Nanobody substitutions against a Halieaceae protein

The target is a polyhydroxyalkanoic acid system protein from Halieaceae, or possibly one domain of it: MSDIRLSRTHSLSSEEREVVMSALVEYLVETLNATVKRSTDRVTFRGKGYGGHVTLDAGTVEGSVRLGGMMKPLKGVISREIGKVLDNYLGAP

Our starting nanobody, numbered sequentially like the target, is: QVQLVESGGALVQPGGSLRLSCAASGFTSSPNFLRWYRQAPGKEREWVAGMITSVGKSSYEDSVKGRFTISRDDARNTVYLQMNSLKPEDTAVYYCNVIQGTQYWGQGTQVTVSS

Computed backbone of the complex, before any changes:
Amino acid sequence: MSDIRLSRTHSLSSEEREVVMSALVEYLVETLNATVKRSTDRVTFRGKGYGGHVTLDAGTVEGSVRLGGMMKPLKGVISREIGKVLDNYLGAP
Amino acid sequence: QVQLVESGGALVQPGGSLRLSCAASGFTSSPNFLRWYRQAPGKEREWVAGMITSVGKSSYEDSVKGRFTISRDDARNTVYLQMNSLKPEDTAVYYCNVIQGTQYWGQGTQVTVSS
């Protein structure tokens, strides 16, 4: 089971969704040094002690992150940082 | 407090032009997504045009592409919609919409295209 799960609705166009996904990939690669695999509406990522995915469809965003034991105490911090990226581009729930 | 106020709606003949303005106030930084929507009588509100400020990219609903242009004046905190070659089917209330930390809407401005 994942340690962090998220789900939100949104009103973004397909082009706006592309910007959000690109920003997420940039954050994962440049800030977290993750390995990322990207398809049209899905990002799968893996880093040291964590892995997960984010799917940004028309109308919804869903994601899950699994944390290794050493990363589990950072669950709150990681969840909050993901939320900040989403708030910046989708608007706070 | 954040406010969006649209203006520039008018009655105009087919083939005419209008420029709508959306004056924004109360923002602490530049919004990420700027949009125009419209709602015709008896229909649902529909997206018309958008601008993604981080990359400067504009996009348009197919029926207005080539006729409408979204733009921004950062110095005045104002978003514009230039509407050319207006058609009766463009008749609607036009709404400005901004996303920055939350979603903001203006009150709307009426555009009527009739001969």

Every structure and every effect on binding here is a computed guess, and none has been measured.

We begin with R35Q+I99L, in the binder's CDR1 and CDR3. The starting design has no reliable pose, so we cannot say what Arg35 or Ile99 touches. Honestly, the mutant looks like a step backward in predicted binding. It removes a positive charge and reshapes a hydrophobic side chain, but it has no reliable pose either, so there are no contacts to explain the result.

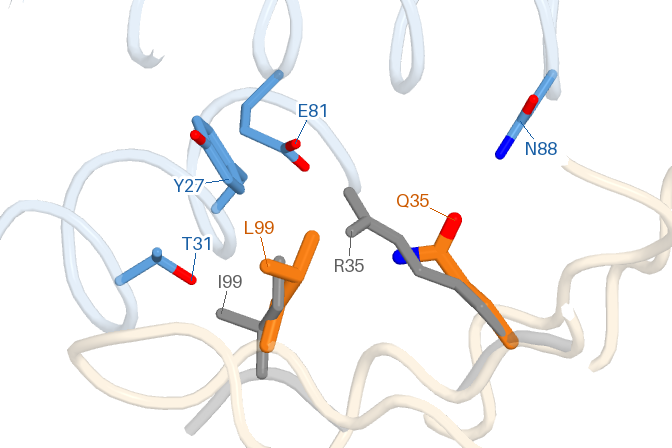
R35Q+I99L near target Tyr27, Thr31, Glu81 and Asn88, with the earlier binder laid onto the mutant's pose, old side chains gray, new ones orange and target residues blue. The close-ups each come from a single predicted structure, whose polar contacts are dashed; the description keeps to bonds found in a majority of the models.

Next comes I99T+G101L, both in CDR3, where the original contacts are again unknown. Grafting these onto the running best, still the starting design, is predicted to loosen its grip on the target. Position 99 becomes more polar and position 101 bulkier, but the placement stays uncertain and we cannot tell which matters.

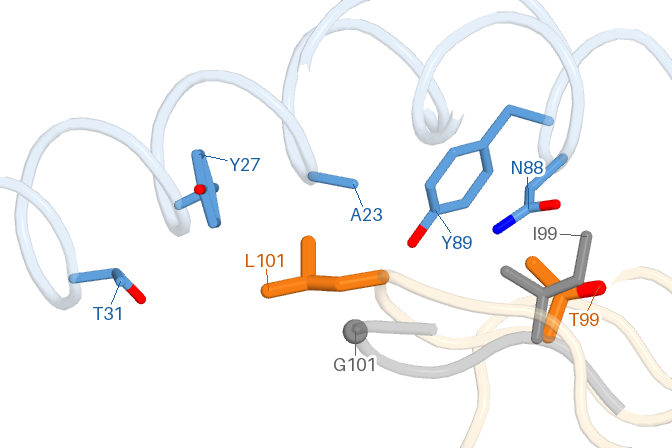
I99T+G101L near target Ala23, Tyr27, Asn88 and Tyr89, with the earlier binder laid onto the mutant's pose.

Now take S29G+Q100G+T102R, replacing one polar residue in CDR1 and two in CDR3, none with known contacts. Following these substitutions, the binder is expected to bind more tightly, and it becomes the running best. A credible pose appears. Neither new glycine makes lasting contact, and Arg102 only grazes target Gly91 and Ala92. Perhaps the glycines let the loops settle against the target, though no one substitution can take the credit.

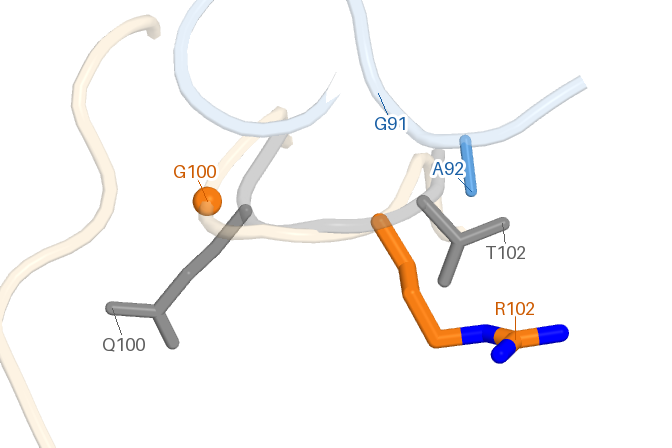
Q100G+T102R with target Gly91 and Ala92.

In S30P+F33R+T53V, binder Ser30 and Thr53 start without steady contacts, while Phe33 lies against target Leu12, Glu16 and Val20. The predicted direction for binding is steeply downward. The pose becomes unreliable. Putting a charged arginine against leucine and valine is a plausible cause, although proline could also distort CDR1.

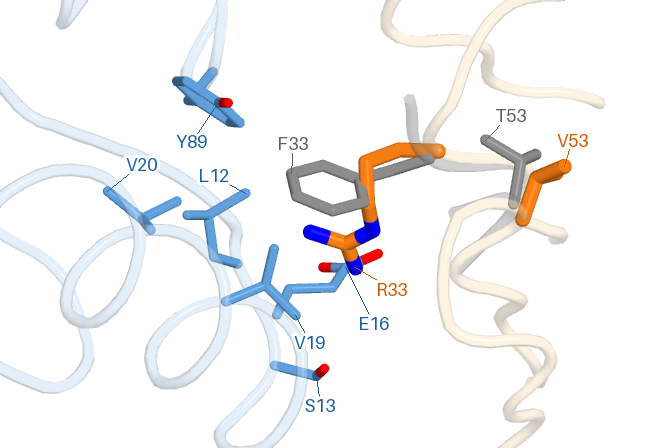
F33R+T53V laid onto the earlier pose, with target Leu12, Glu16, Val20 and Tyr89.

F33Y+R102N changes that same phenylalanine, along with the binder arginine that grazes target Gly91 and Ala92. The binder carrying this pair underperforms the running best in predicted binding. Again we have no dependable pose. Tyrosine adds a hydroxyl, so it may be that this partly hydrophobic patch dislikes a larger, more polar side chain, but losing the arginine could also contribute.

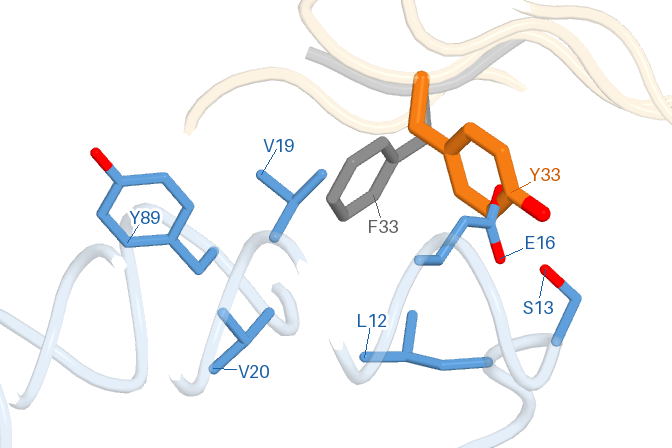
F33Y laid onto the earlier pose, with target Leu12, Glu16, Val20 and Tyr89.

With G101L+Q103M we stay in CDR3. Binder Gly101 brushes target Asp87, Asn88, Gly91 and Ala92, and Gln103 hydrogen-bonds to target Ser11. The pair is likely a setback for predicted binding. The model cannot place this mutant with confidence. Methionine cannot replace glutamine's amide in a hydrogen bond, and leucine may crowd a spot where the loop approaches the target.

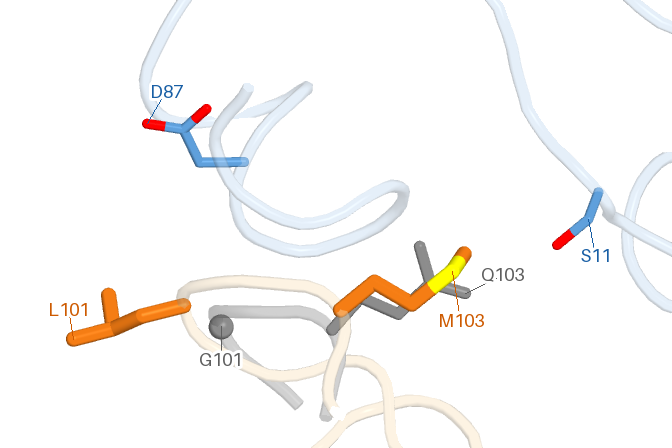
G101L+Q103M with target Ser11 and Asp87.

Consider R35S+G101I. Besides that glycine, it replaces binder Arg35, which forms a salt bridge with target Glu16 and hydrogen-bonds to target Ser11, including its backbone. Honestly, this mutant looks like a big step backward in the prediction. No convincing pose remains. Serine has neither the reach nor the charge to do arginine's job, and the branched isoleucine may restrict CDR3 as well.

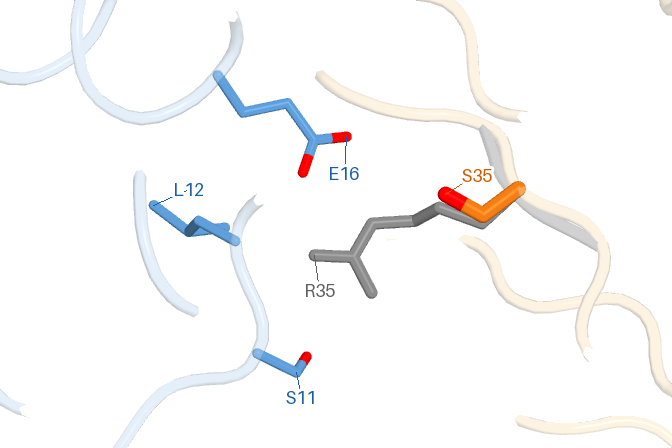
R35S laid onto the earlier pose, with target Ser11, Leu12 and Glu16.

In I52L+I99H+R102F, binder Ile52 of CDR2 starts out against target Glu15, Glu16 and Val19, Ile99 against target Leu90, and Arg102 at the edge of the contact. Adding these to the running best weakens its modelled grip. The placement turns uncertain. Histidine is a more polar partner for Leu90, and leucine branches differently from isoleucine, so either could disturb the fit.

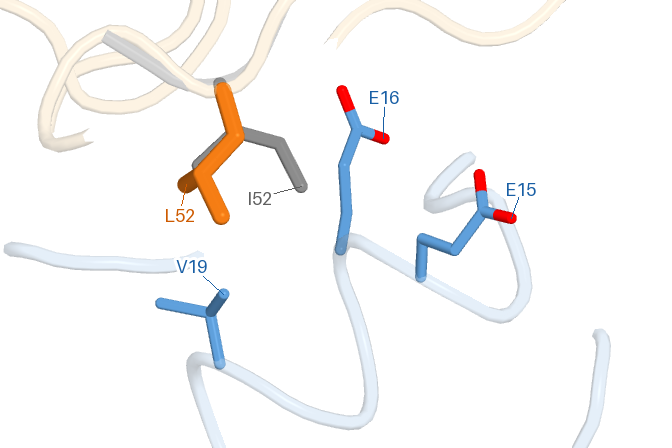
I52L laid onto the earlier pose, with target Glu15, Glu16 and Val19.

Then we have S59N+I99Y. Binder Ser59, in CDR2, only skims target Glu15, and Ile99 rests on target Leu90. Following these substitutions, the binder is expected to bind less tightly. There is no trustworthy pose to inspect, but a tyrosine ring may be too large for the place beside Leu90.

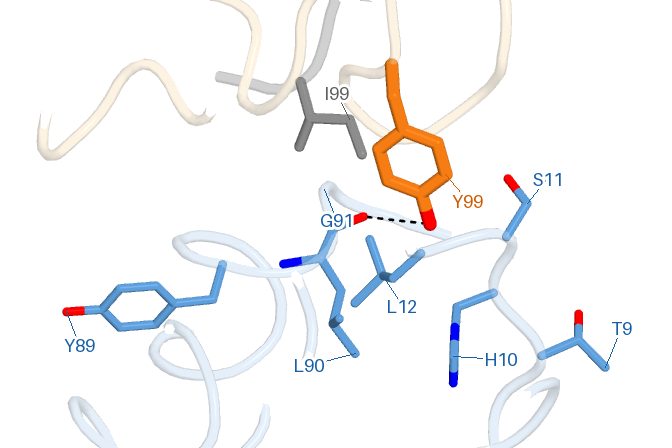
I99Y with target Ser11, Leu12, Tyr89 and Leu90.

I52Y+S54Y+G101V replaces the binder isoleucine lying on target Glu15, Glu16 and Val19, a serine that just reaches Val19, and the CDR3 glycine near target Asn88. In summary, predicted binding moves downward. The pose is again unresolved. All three substitutions add bulk, so crowding is a reasonable guess, though we cannot locate it.

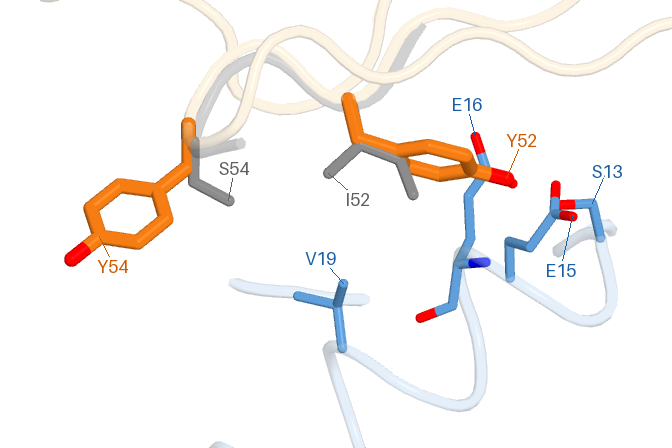
I52Y+S54Y laid onto the earlier pose, with target Ser13, Glu15, Glu16 and Val19.

Now F33L+G56D. Binder Phe33 sits on target Leu12, Glu16 and Val20, and Gly56 in CDR2 has no steady partner. The binder carrying this pair far outperforms the running best in predicted binding, and takes its place. Leu33 packs against target Tyr89, while Asp56 makes no lasting contact. Binder Ile52 gives up target Glu16, and the framework's Trp47 now lies against target Ser13 and Glu15 and hydrogen-bonds to Glu16. A smaller hydrophobic residue at 33 may let the binder seat differently, although the aspartate's share is not isolated.

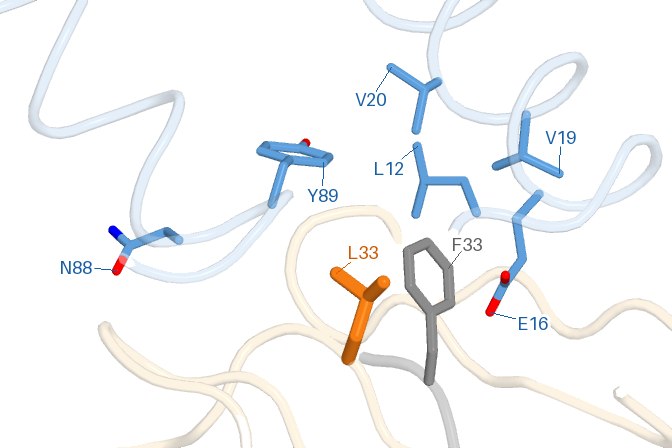
F33L with target Leu12, Glu16, Val20 and Tyr89.

G50Q+G101Q replaces two binder glycines. Gly50, in CDR2, lightly touches target Glu16, and Gly101 now makes a backbone hydrogen bond with target Ala92. By the prediction, this is likely a setback. The binder adopts a different pose, with Gln50 skimming target Glu26 and Gln101 packing against target Val36 and bonding to its backbone. One reading is that the previous arrangement has no room for one or both glutamines.

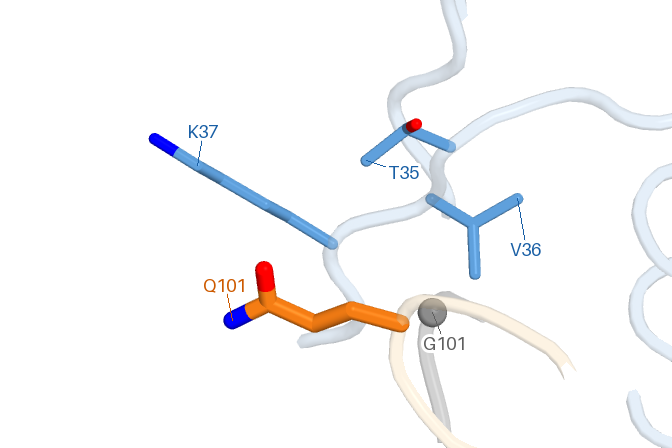
G101Q with target Thr35, Val36 and Lys37, the earlier binder laid onto the mutant's pose.

In N32D+R35K+G101R, all three original residues have polar partners on the target. Asn32 rests on Asn88 and bonds to its backbone, Arg35 holds Ser11 and Glu16, and Gly101 pairs with Ala92. Honestly, the modelled mutant looks like a major step backward. It has no reliable pose. Aspartate cannot donate asparagine's side-chain hydrogen bond, lysine lacks arginine's broad bonding head, and position 101 gains a long side chain, so we have several suspects.

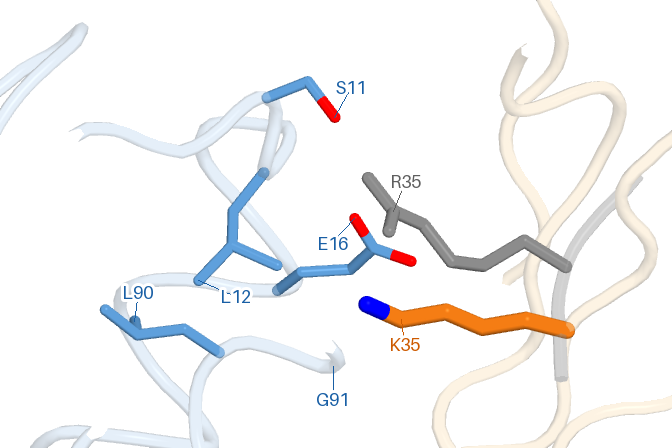
R35K with target Ser11, Leu12, Glu16 and Leu90.

Let us turn to I99Y+G100S. Binder Ile99 now nestles against target Tyr89 and Leu90, and Gly100 brushes target Asn88. Grafting this pair onto the running best greatly loosens its predicted grip. Tyr99 lies on target Gly91 instead, and Ser100 has no steady contact. Binder Asn32 trades target Asn88 for Gly91, Leu33 trades target Tyr89 for Leu12, and Ser54 gains a bond to the target's Asn88 backbone. The ring may push the loops out of register, though serine could also restrict the CDR3 backbone.

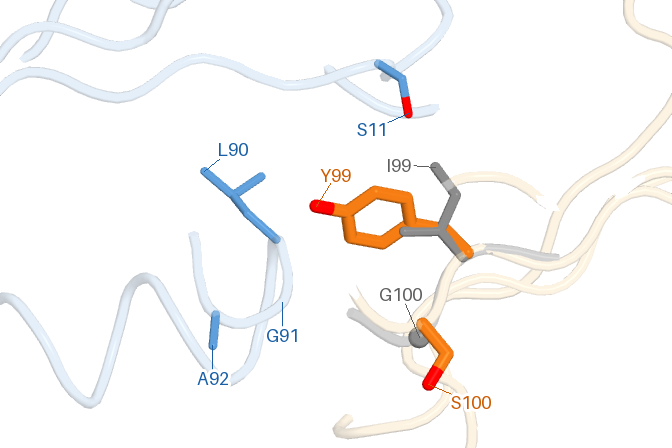
I99Y+G100S with target Ser11, Leu90, Gly91 and Ala92, the earlier binder laid onto the mutant's pose.

L33M+T53V changes the binder leucine that touches target Tyr89 and a CDR2 threonine with no steady contact. Following these substitutions, the binder is predicted to bind more tightly, and becomes the running best. Met33 keeps Tyr89 as its partner, Val53 makes no lasting contact, and binder Asn32 loses its bond to the target's Asn88 backbone. These contacts do not explain the gain, though flexible methionine may fit the ring better. T53V also appeared alongside S30P and F33R, so it clearly guarantees nothing by itself.

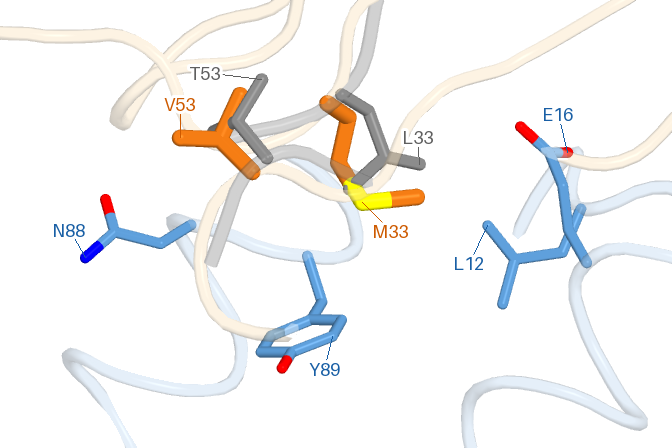
L33M+T53V with target Leu12, Glu16, Asn88 and Tyr89.

Next is D56G+I99V+Q103E. Binder Asp56 has no steady partner, Ile99 contacts target Tyr89 and Leu90, and Gln103 grazes target Ser11 and Gly91. For predicted binding, there is essentially no movement, and the running best stays. Val99 keeps only Leu90, Glu103 only grazes Gly91, and Gly56 remains without a partner. Binder Val55 picks up target Ala23, while Arg35 loses its bond to the target's Ser11 backbone and its packing on Glu16, keeping the salt bridge. So valine seems tolerable at 99, and the aspartate seems dispensable, which points toward position 33 as the source of the earlier large gain.

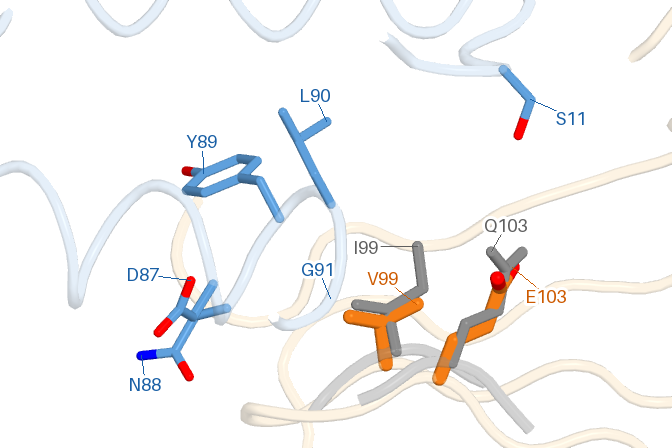
I99V+Q103E with target Ser11, Tyr89, Leu90 and Gly91.

S54T+S59F changes two CDR2 serines. Ser54 hydrogen-bonds to target Tyr89, and Ser59 lies against target Glu15. The binder carrying them falls far short of the running best in predicted binding. Yet Thr54 keeps the hydrogen bond, and Phe59 spreads over target Glu15, Glu16 and Val19. Binder Gly101 even gains a backbone bond with target Asp87, and Gln103 bonds to target Ser11. The contacts do not account for the loss. Possibly, covering two glutamates with a hydrophobic ring costs them their water without offering a polar partner.

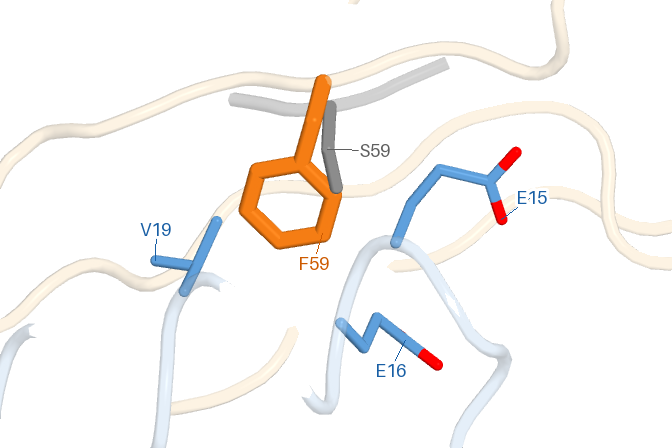
S59F with target Glu15, Glu16 and Val19.

In R35K+I52T, we replace the binder arginine that holds target Ser11 and Glu16, and the isoleucine that now lies on target Val19 and Tyr89. The prediction makes this a likely setback. Lys35 keeps the packing and salt bridge with Glu16 but loses the hydrogen bonding to Ser11. Thr52 keeps the same partners with less hydrophobic surface, and binder Val55 gains target Ala23. This suggests that charge alone is not enough at 35, although the threonine may share the blame.

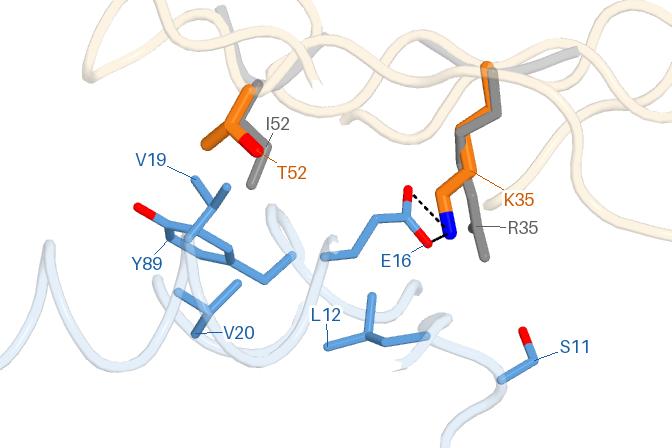
R35K+I52T with target Ser11, Glu16, Val19 and Tyr89.

The best design overall therefore carries S29G+F33M+T53V+G56D+Q100G+T102R. It has a confidently modelled interface and is predicted to bind far better than the start.

Its sequence is: QVQLVESGGALVQPGGSLRLSCAASGFTGSPNMLRWYRQAPGKEREWVAGMIVSVDKSSYEDSVKGRFTISRDDARNTVYLQMNSLKPEDTAVYYCNVIGGRQYWGQGTQVTVSS

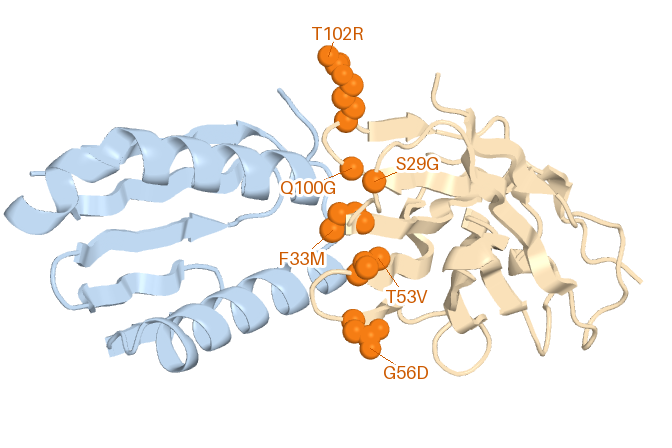
The final complex, with the target pale blue, the binder pale orange and the side chains that differ from the start as orange spheres.

So what does this target want? The predictions favor a binder that spans two stretches of it, Ser11 to Val19 and Asn88 to Ala92. On the first, they favor arginine at binder position 35, pairing with Glu16 while hydrogen-bonding to Ser11. The framework helps, with Tyr37 bonding to the target's Ser11 backbone and Trp47 covering target Ser13, Glu15 and Glu16. Binder Lys57 rests on target Val19, and a small Ser59 on target Glu15. Binder Asp62 sits near that same glutamate, a possible repulsion that remains untested.

Around target Tyr89, the predictions favor medium-sized, nonaromatic hydrophobic side chains: methionine or leucine at binder position 33, isoleucine at 52, and isoleucine or perhaps valine at 99, which also meets target Leu90. Binder Ser54 hydrogen-bonds to Tyr89, and Asn32 rests on target Asn88. At 101 they favor glycine, whose backbone bonds to target Asn88 and Ala92.

They disfavor arginine or aromatic rings at 33, rings at 52, 59 and 99, shorter replacements for Arg35, and added side chains at 101. Because the substitutions always come in groups, these are tendencies, and extra contacts alone do not promise tighter predicted binding.